Target, a fluoroacetyl-CoA-specific thioesterase-like domain-containing protein from a Tissierellia bacterium: MDCSAILKLGETVSKEYIVEETDSANHLGNEGITVLSTPAMIKYMELTAAGIVFERVSKKYRPVGTRINIKHINPAPVGEKITVEAVVNRIDGPKVTFDVKVLNKESSVGYGECTFHVVGLDKFRSRF

Starting binder, an antibody Fv: VH: EVQLLESGGGLVRPGGSLRLSCAASEFTFRNYAMVWVRQAPGKGLEWVSAIYQNGATTYYADSVKSRFTISRDNSKNTLYLQMNSLRAEDTAVYYCARQLKVWQLYLDLWGRGTLVTVSS VL: QSVLTQPPSVSAAPGQKVAVSCSGSSSIIEKYDVSWYQQLPGTAPKLLIYDDNKRPSGIPDRFSGSKSGTSATLGITGLQTGDEADYYCGTFALGNDRGVFGGGTRLTVL

The two are predicted to dock like this:
């Protein structure tokens, strides 16, 4: 499916989240480290970027993540708000690359890019 | 050959206005975010402003905020910089540049620049 | 208030190597991607290095980028007289929405 049928270059989507305890990591009983984990930050980046694709494709199609390239540069404490911004920066047929960033207040928590491929479910399921 | 060509520079008095244009050729202009960078005579590069592909999201250096307006017309493959309330410190060569990633400084294609002189 | 600091000049003989430094606060250089630009006399800047250490197509491998702590470095080996130029580092800072350049370094090839 050609992503230019449903997305425009430069289009921006923004979502806010509250960092939950399940978004942080505790290891071996090491309590008190209550900040957004890198995997949870990536989850929110992908949810925000892929969300706009989900809203616009028919039930026959799904966005599948194919590449993530990000930096996690500052903490975001549990209980605080993060803002995730995604910009459609490249479209190449069925592939779309979003530039993504995560802010806590005015501080950049992380940034980079996420790439998705929009696949047909019937084709995908027929491989199994 | 992919190119960016600035025009609209010239001599203007303090308090005056000027509109710069940057014509893009040999690439799909609407696919890229665009940036203005300036360089005062004998000085270094100064980032001025950026605009996303759709023309809606813009950013400005504090030194020009509220006085300069970046815009683009994707049907004409042209980037603009409207400069109002010009000051002597705005004297510079103004470059347009193509940005490959919107949240990283990654300027892979530059114009040859246009000179703006603000003087009595 | 220069966010990125570069030495005003460096020099080396043809065939030698040179390093151009770019220093910033730990919250800038350590965290954000650095790019490097070459400006030959009388010309517009040209991208040499992006993402700290990557070269665009067409840039020879004698140009390299690295980063450690509060400093980024452009390395140039096998110096040629045509490398005589001004070199600028650049990055985004704060909310990743505004660019900043270093003050520039003039390379002289003697």

The site lies mostly on β-strands, with loop residues such as Leu9, Ile73 and Asn74 also taking part. The heavy chain covers Leu9, Gly10 and the strands around Val87 and Asp99, while the light chain meets Lys71, Ile73 and Tyr111. Binder residues carry H: or L: for the heavy or light chain, and target residues have no prefix. Numbering is sequential along each chain and follows no antibody scheme.

All structures and outcomes here are computed predictions, not measurements. Each trial modifies the template, meaning the best design so far, which at first is the starting binder.

## Trial 1: H:Gln53Leu

H:Gln53, in CDR-H2, rests against Leu9 and Gly10 and hydrogen-bonds to Asn89. Predicted affinity for the H:Gln53Leu variant goes down sharply, and the template is unchanged. The variant has no reliably placed complex, so its contacts are unknown. Leucine is similar in size but lacks the amide, which suggests that the polar link to Asn89 matters.

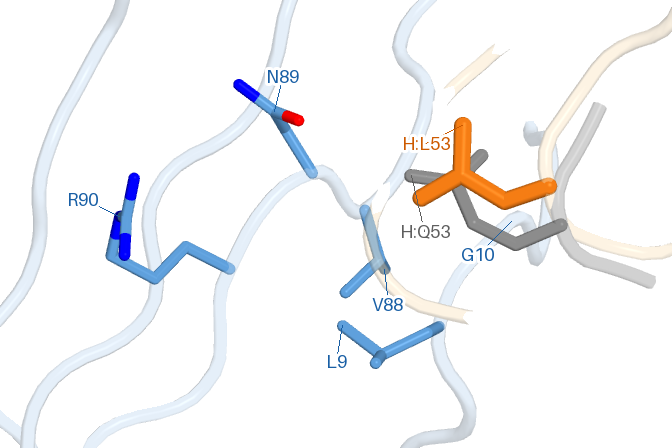
H:Gln53Leu, with the old side chain in gray, the new one in orange, and target residues including Leu9, Gly10 and Asn89 in blue. Dashes in these pictures mark polar contacts in a single prediction; the discussion ignores those that don't recur across predictions.

## Trial 2: L:Asp33Glu

L:Asp33, in CDR-L1, forms a salt bridge with Lys71. It also touches Tyr111 and hydrogen-bonds to it through both backbone and side chain. For the L:Asp33Glu variant, computed affinity falls far below the template's, so aspartate stays. No dependable binding geometry emerges. Since the charge is conserved, the likely problem is reach: an extra methylene may push the carboxylate out of register with its partners.

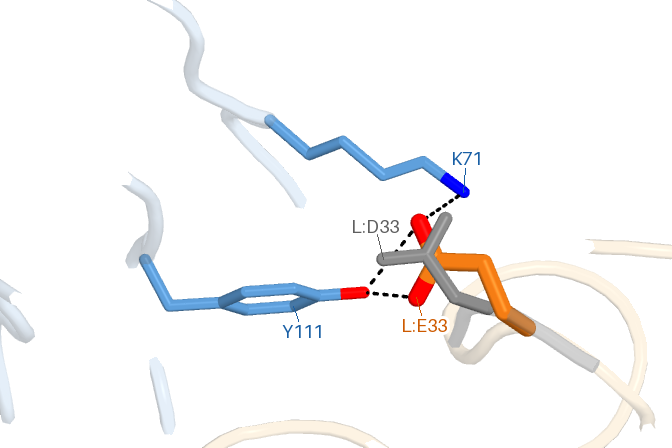
L:Asp33Glu beside target residues Lys71 and Tyr111.

## Trial 3: H:Trp103Arg

H:Trp103, in CDR-H3, lies across Glu85, Val87, Asp99, Val100 and Lys101. The binder with H:Trp103Arg is predicted to underperform the template by a wide margin and is set aside. Its placement on the target is uncertain. Despite the nearby acids, this patch probably acts as a packing surface, built from valines and the carbon stems of charged residues, that suits an aromatic ring better than a flexible cation.

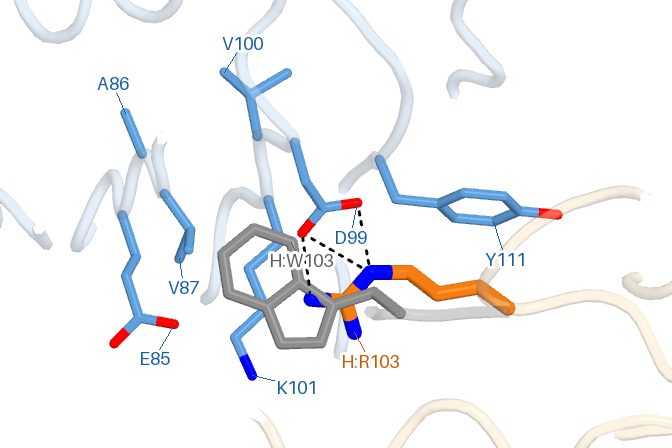
H:Trp103Arg with the target strands around Glu85, Val87, Asp99 and Lys101.

## Trial 4: L:Lys31Arg

L:Lys31, in CDR-L1, contacts Ile73 and Asn74, hydrogen-bonding to the backbone of the first and the side chain of the second. Its own backbone bonds to Tyr111. If the binder takes on L:Lys31Arg, its engagement with the target is expected to be impaired, so lysine is kept. The modelled complex is too uncertain to supply new contacts. The broad guanidinium group may fit this loop less well than lysine's compact amine.

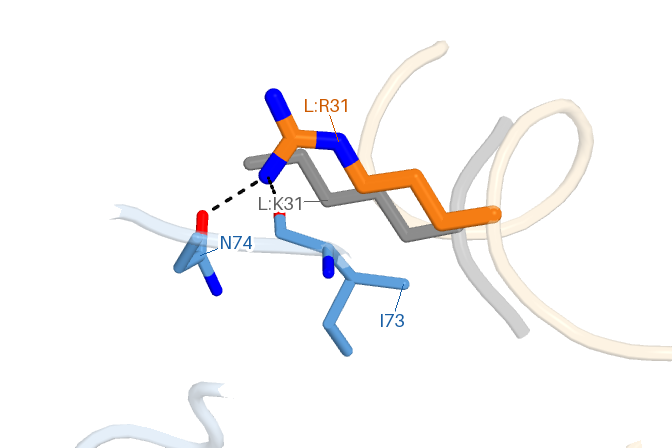
L:Lys31Arg next to target residues Ile73 and Asn74.

## Trial 5: L:Leu94Trp

L:Leu94, in CDR-L3, only grazes Ser108. Predicted affinity for the L:Leu94Trp variant drops steeply, and the template stands. There is no trustworthy pose to explain the result. One possibility is that a lightly touching residue still has little free space around it, too little for a rigid indole.

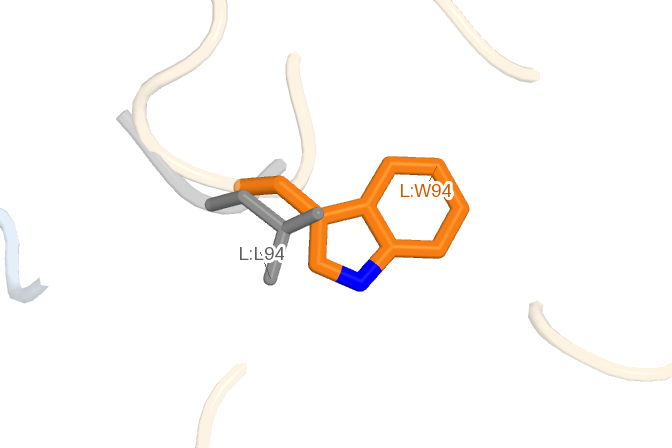
L:Leu94Trp, with no target residue near enough to be drawn.

## Trial 6: L:Gly95Leu

L:Gly95, also in CDR-L3, makes only glancing contact with Leu103 and Glu106. For the L:Gly95Leu variant, modelled affinity rises greatly relative to the template, and this design becomes the new template.

The leucine settles against Glu106 and Ser107. Nearby, the backbone of L:Leu94 gains a hydrogen bond to Lys101, and L:Tyr32 gains one to Ser108 while giving up its packing against Tyr111. The side chain probably covers surface that glycine leaves bare, and part of the benefit may come from how its neighbours resettle.

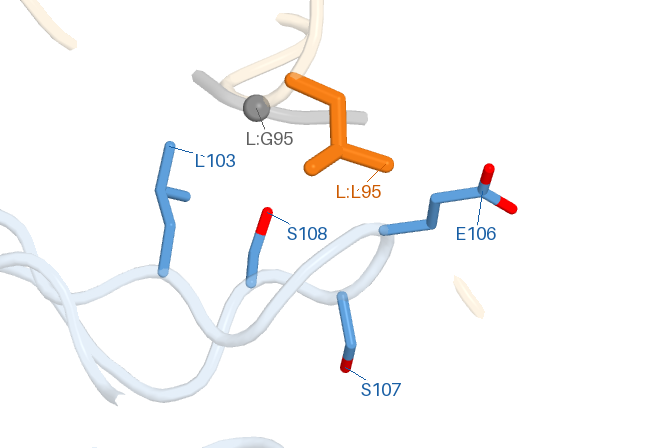
L:Gly95Leu with target residues Leu103, Glu106, Ser107 and Ser108.

## Trial 7: H:Tyr52Asp

H:Tyr52, in CDR-H2, leans on Val87. With H:Tyr52Asp, the binder is computed to fall well short of the template, and the replacement is dropped. The variant cannot be positioned with confidence. A short, charged side chain would plausibly leave Val87 poorly covered and be costly to bury beside it.

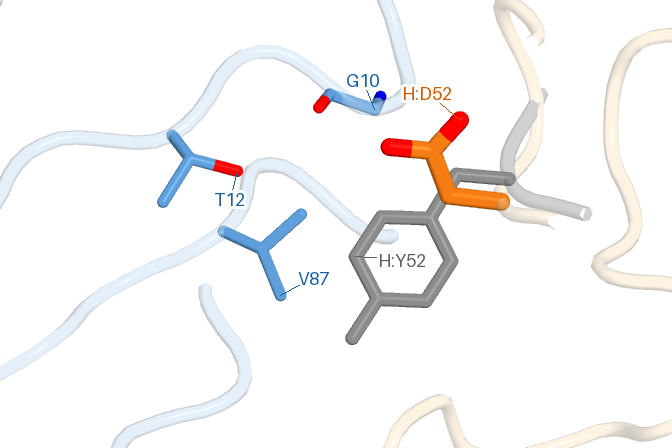
H:Tyr52Asp near target residues Gly10, Thr12 and Val87.

## Trial 8: H:Val102Pro

H:Val102, in CDR-H3, sits against Val87 and Asp99, and its backbone hydrogen-bonds to Asp99. If the binder takes on H:Val102Pro, its predicted engagement is severely impaired, so valine remains. No convincing bound arrangement is found. Proline has no backbone NH and restricts the loop's shape, so it may both remove the bond to Asp99 and displace neighbouring residues.

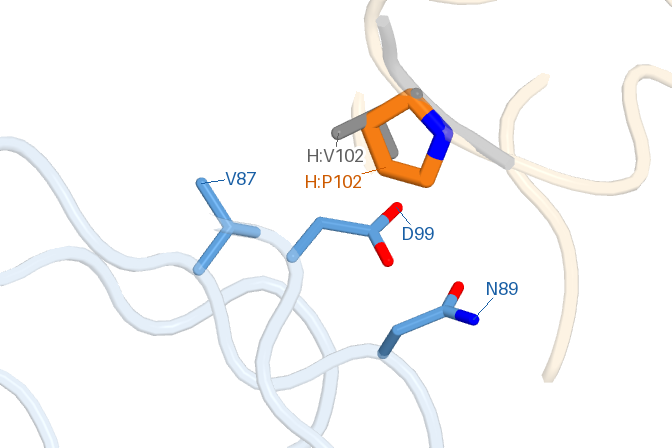
H:Val102Pro among target residues Val87, Asn89 and Asp99.

## Trial 9: H:Asn54Leu

H:Asn54, in CDR-H2, touches Gly10 and hydrogen-bonds to its backbone. Predicted affinity for the H:Asn54Leu variant goes down, and the template keeps asparagine. Leucine spreads over Lys8, Gly10 and Glu11, but the bond to Gly10 disappears, as does one from H:Gln53 to the backbone of Asn89. The wider contact apparently does not repay the lost hydrogen bonding.

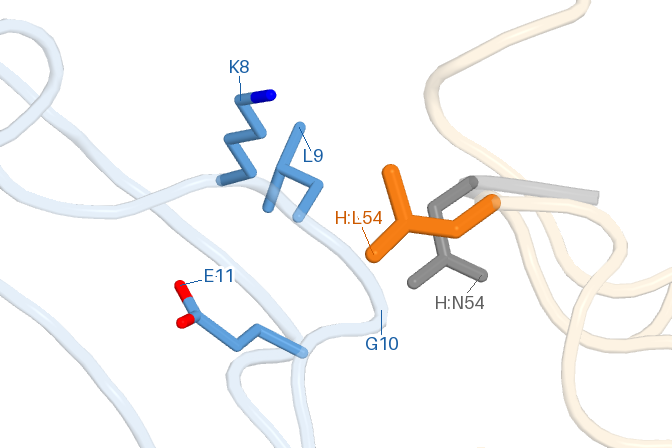
H:Asn54Leu along target residues Lys8, Leu9, Gly10 and Glu11.

## Trial 10: L:Leu95Met

L:Leu95, carried since trial 6, contacts Glu106 and Ser107. For the L:Leu95Met variant, computed affinity stays about level with the template, which retains leucine. Methionine shifts the contact to Ser107 and Ser108. The position seems to accept either sizeable nonpolar side chain, with some freedom in exactly where it lands.

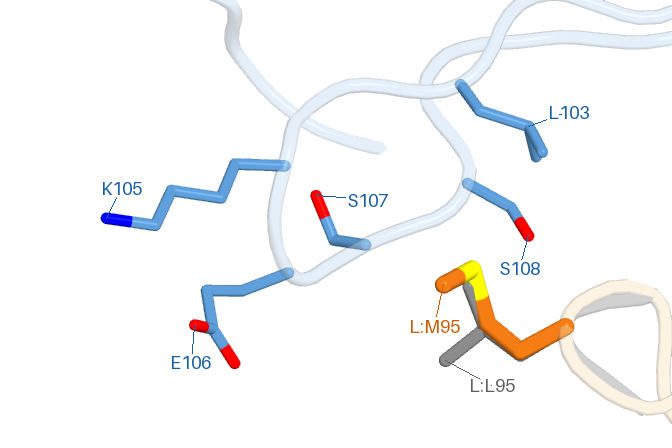
L:Leu95Met with target residues Leu103 and Lys105 through Ser108.

## Trial 11: H:Val102Arg

This replacement returns to H:Val102, with its packing against Val87 and Asp99 and its backbone bond to the latter. The binder with H:Val102Arg is predicted to bind far more weakly than the template and is not carried forward. Its pose is unresolved, leaving no evidence of a salt bridge to Asp99. Taken with the proline result, this suggests a need for both a compact side chain and an ordinary backbone.

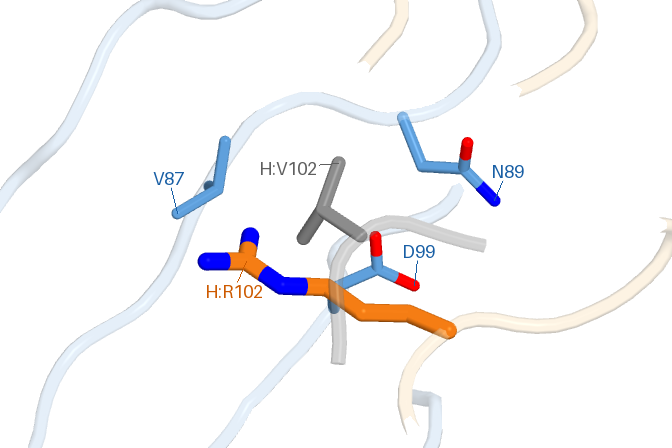
H:Val102Arg beside target residues Val87, Asn89 and Asp99.

## Trial 12: L:Leu95Pro

In the template, L:Leu95 still lies against Glu106 and Ser107. If the binder takes on L:Leu95Pro, its engagement is expected to be greatly weakened, so leucine stays.

Proline keeps only the Glu106 contact. L:Leu94 loses both its backbone bond and its packing with Lys101, and H:Val102 comes off Val87, although L:Tyr32 regains its contact with Tyr111. This partly reverses the changes of trial 6, probably because proline reaches less far and constrains CDR-L3.

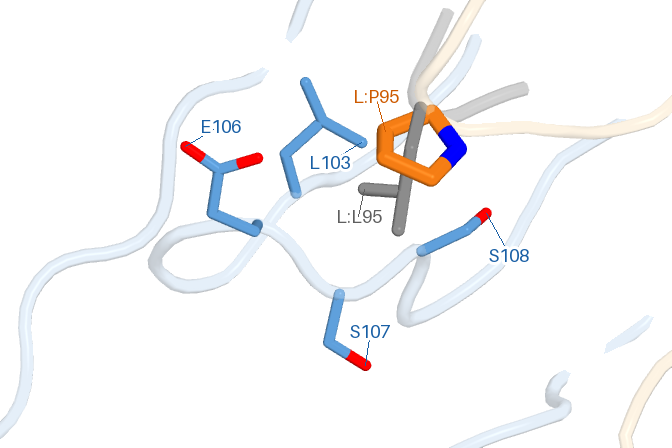
L:Leu95Pro near target residues Leu103, Glu106, Ser107 and Ser108.

## Trial 13: H:Trp103Phe

The indole of H:Trp103 spans Glu85, Val87, Asp99, Val100 and Lys101. Predicted affinity for the H:Trp103Phe variant goes up, and the replacement joins L:Gly95Leu in the template. Phenylalanine touches the same residues, so the contacts alone do not explain the gain. The smaller ring may sit more comfortably while keeping the aromatic face that arginine lacks.

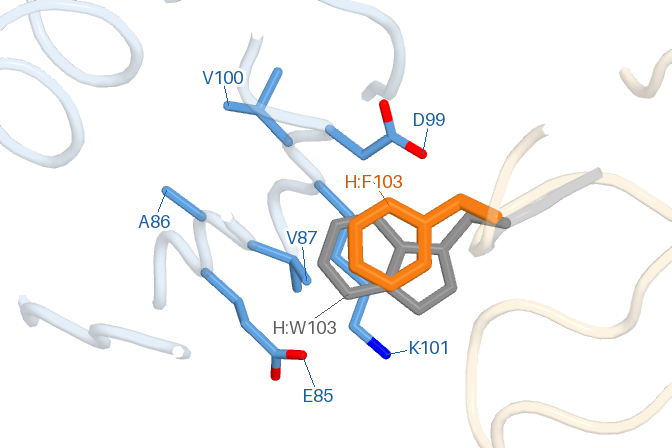
H:Trp103Phe with target residues Glu85 through Val87 and Asp99 through Lys101.

## Trial 14: L:Leu94Val

L:Leu94 now contacts Lys101, Ser108 and Tyr111, with its backbone bonded to Lys101. For the L:Leu94Val variant, modelled affinity is essentially level with the template, and the replacement is not adopted.

Valine preserves all of these contacts. Hydrogen bonds appear from the L:Lys31 backbone to Tyr111 and from the L:Leu95 backbone to Ser108, while H:Lys101 loses its packing against Glu113. These shifts may offset one another. A modest aliphatic side chain appears sufficient here.

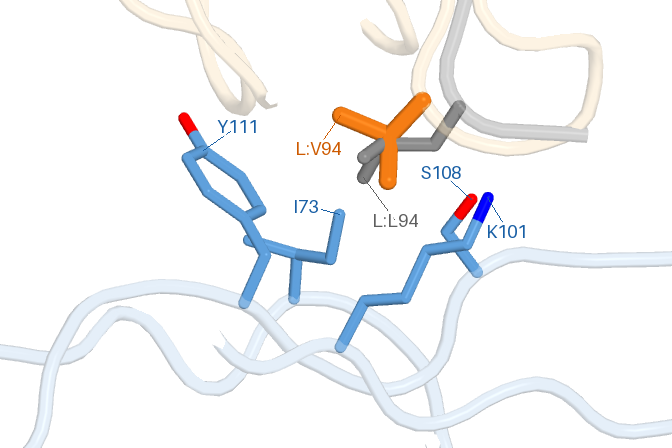
L:Leu94Val among target residues Ile73, Lys101, Ser108 and Tyr111.

## Trial 15: H:Tyr52Gln

H:Tyr52 continues to rest on Val87. The binder with H:Tyr52Gln is predicted to underperform the template, so tyrosine is retained. Glutamine still reaches Val87 and adds a hydrogen bond to Thr12. That bond seems to be worth less than the ring's broad surface, though glutamine's length and neutrality may explain why the loss is milder than with aspartate.

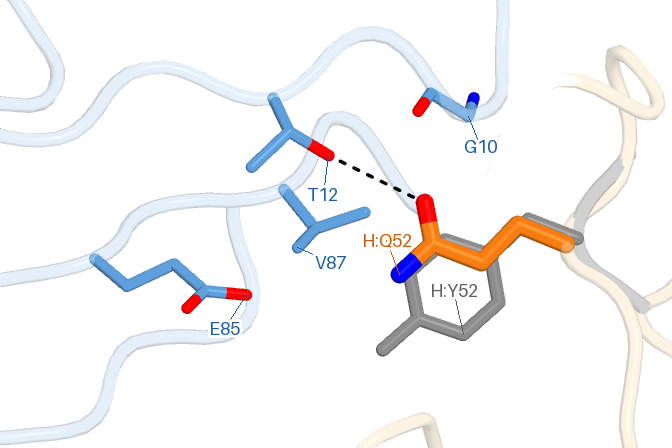
H:Tyr52Gln with target residues Gly10, Thr12, Glu85 and Val87.

## The resulting design

The best design overall is the template from trial 13, carrying L:Gly95Leu and H:Trp103Phe. It is predicted to bind far better than the starting binder, and its interface is modelled with confidence.

Final sequence: VH: EVQLLESGGGLVRPGGSLRLSCAASEFTFRNYAMVWVRQAPGKGLEWVSAIYQNGATTYYADSVKSRFTISRDNSKNTLYLQMNSLRAEDTAVYYCARQLKVFQLYLDLWGRGTLVTVSS VL: QSVLTQPPSVSAAPGQKVAVSCSGSSSIIEKYDVSWYQQLPGTAPKLLIYDDNKRPSGIPDRFSGSKSGTSATLGITGLQTGDEADYYCGTFALLNDRGVFGGGTRLTVL

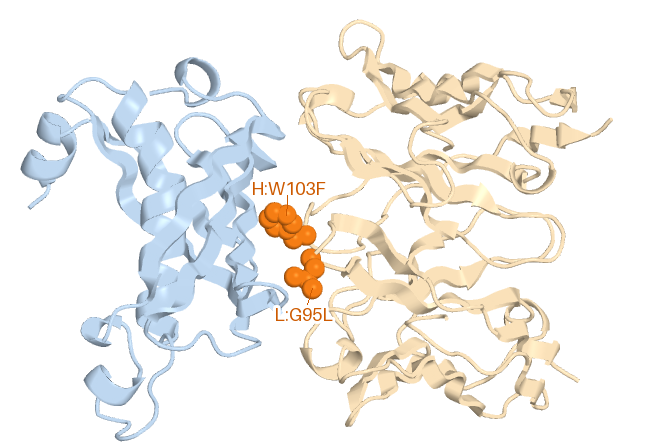
The whole final complex, with the target in pale blue, the binder in pale orange, and the side chains from L:Gly95Leu and H:Trp103Phe as orange spheres.

## What the target wants

On the strands around Val87 and Asp99, the predictions favor well-fitted nonpolar packing: tyrosine at H:52, compact valine at H:102, and an aromatic ring at H:103, where phenylalanine is preferred to tryptophan. In CDR-L3 they favor leucine or methionine at L:95, reaching the surface around Ser107, and leucine or valine at L:94, with its backbone bonded to Lys101.

Around this packing, they favor keeping the polar side chains: glutamine at H:53 for Asn89, asparagine at H:54 beside Leu9 and Gly10, lysine at L:31 for Asn74, and aspartate at L:33 for Lys71 and Tyr111.

The predictions argue against aspartate or glutamine at H:52, arginine at H:102 or H:103, proline at H:102 or L:95, and tryptophan at L:94. They also disfavor trading the CDR-H2 amides for leucine, or enlarging L:Lys31 and L:Asp33 even when the charge is conserved.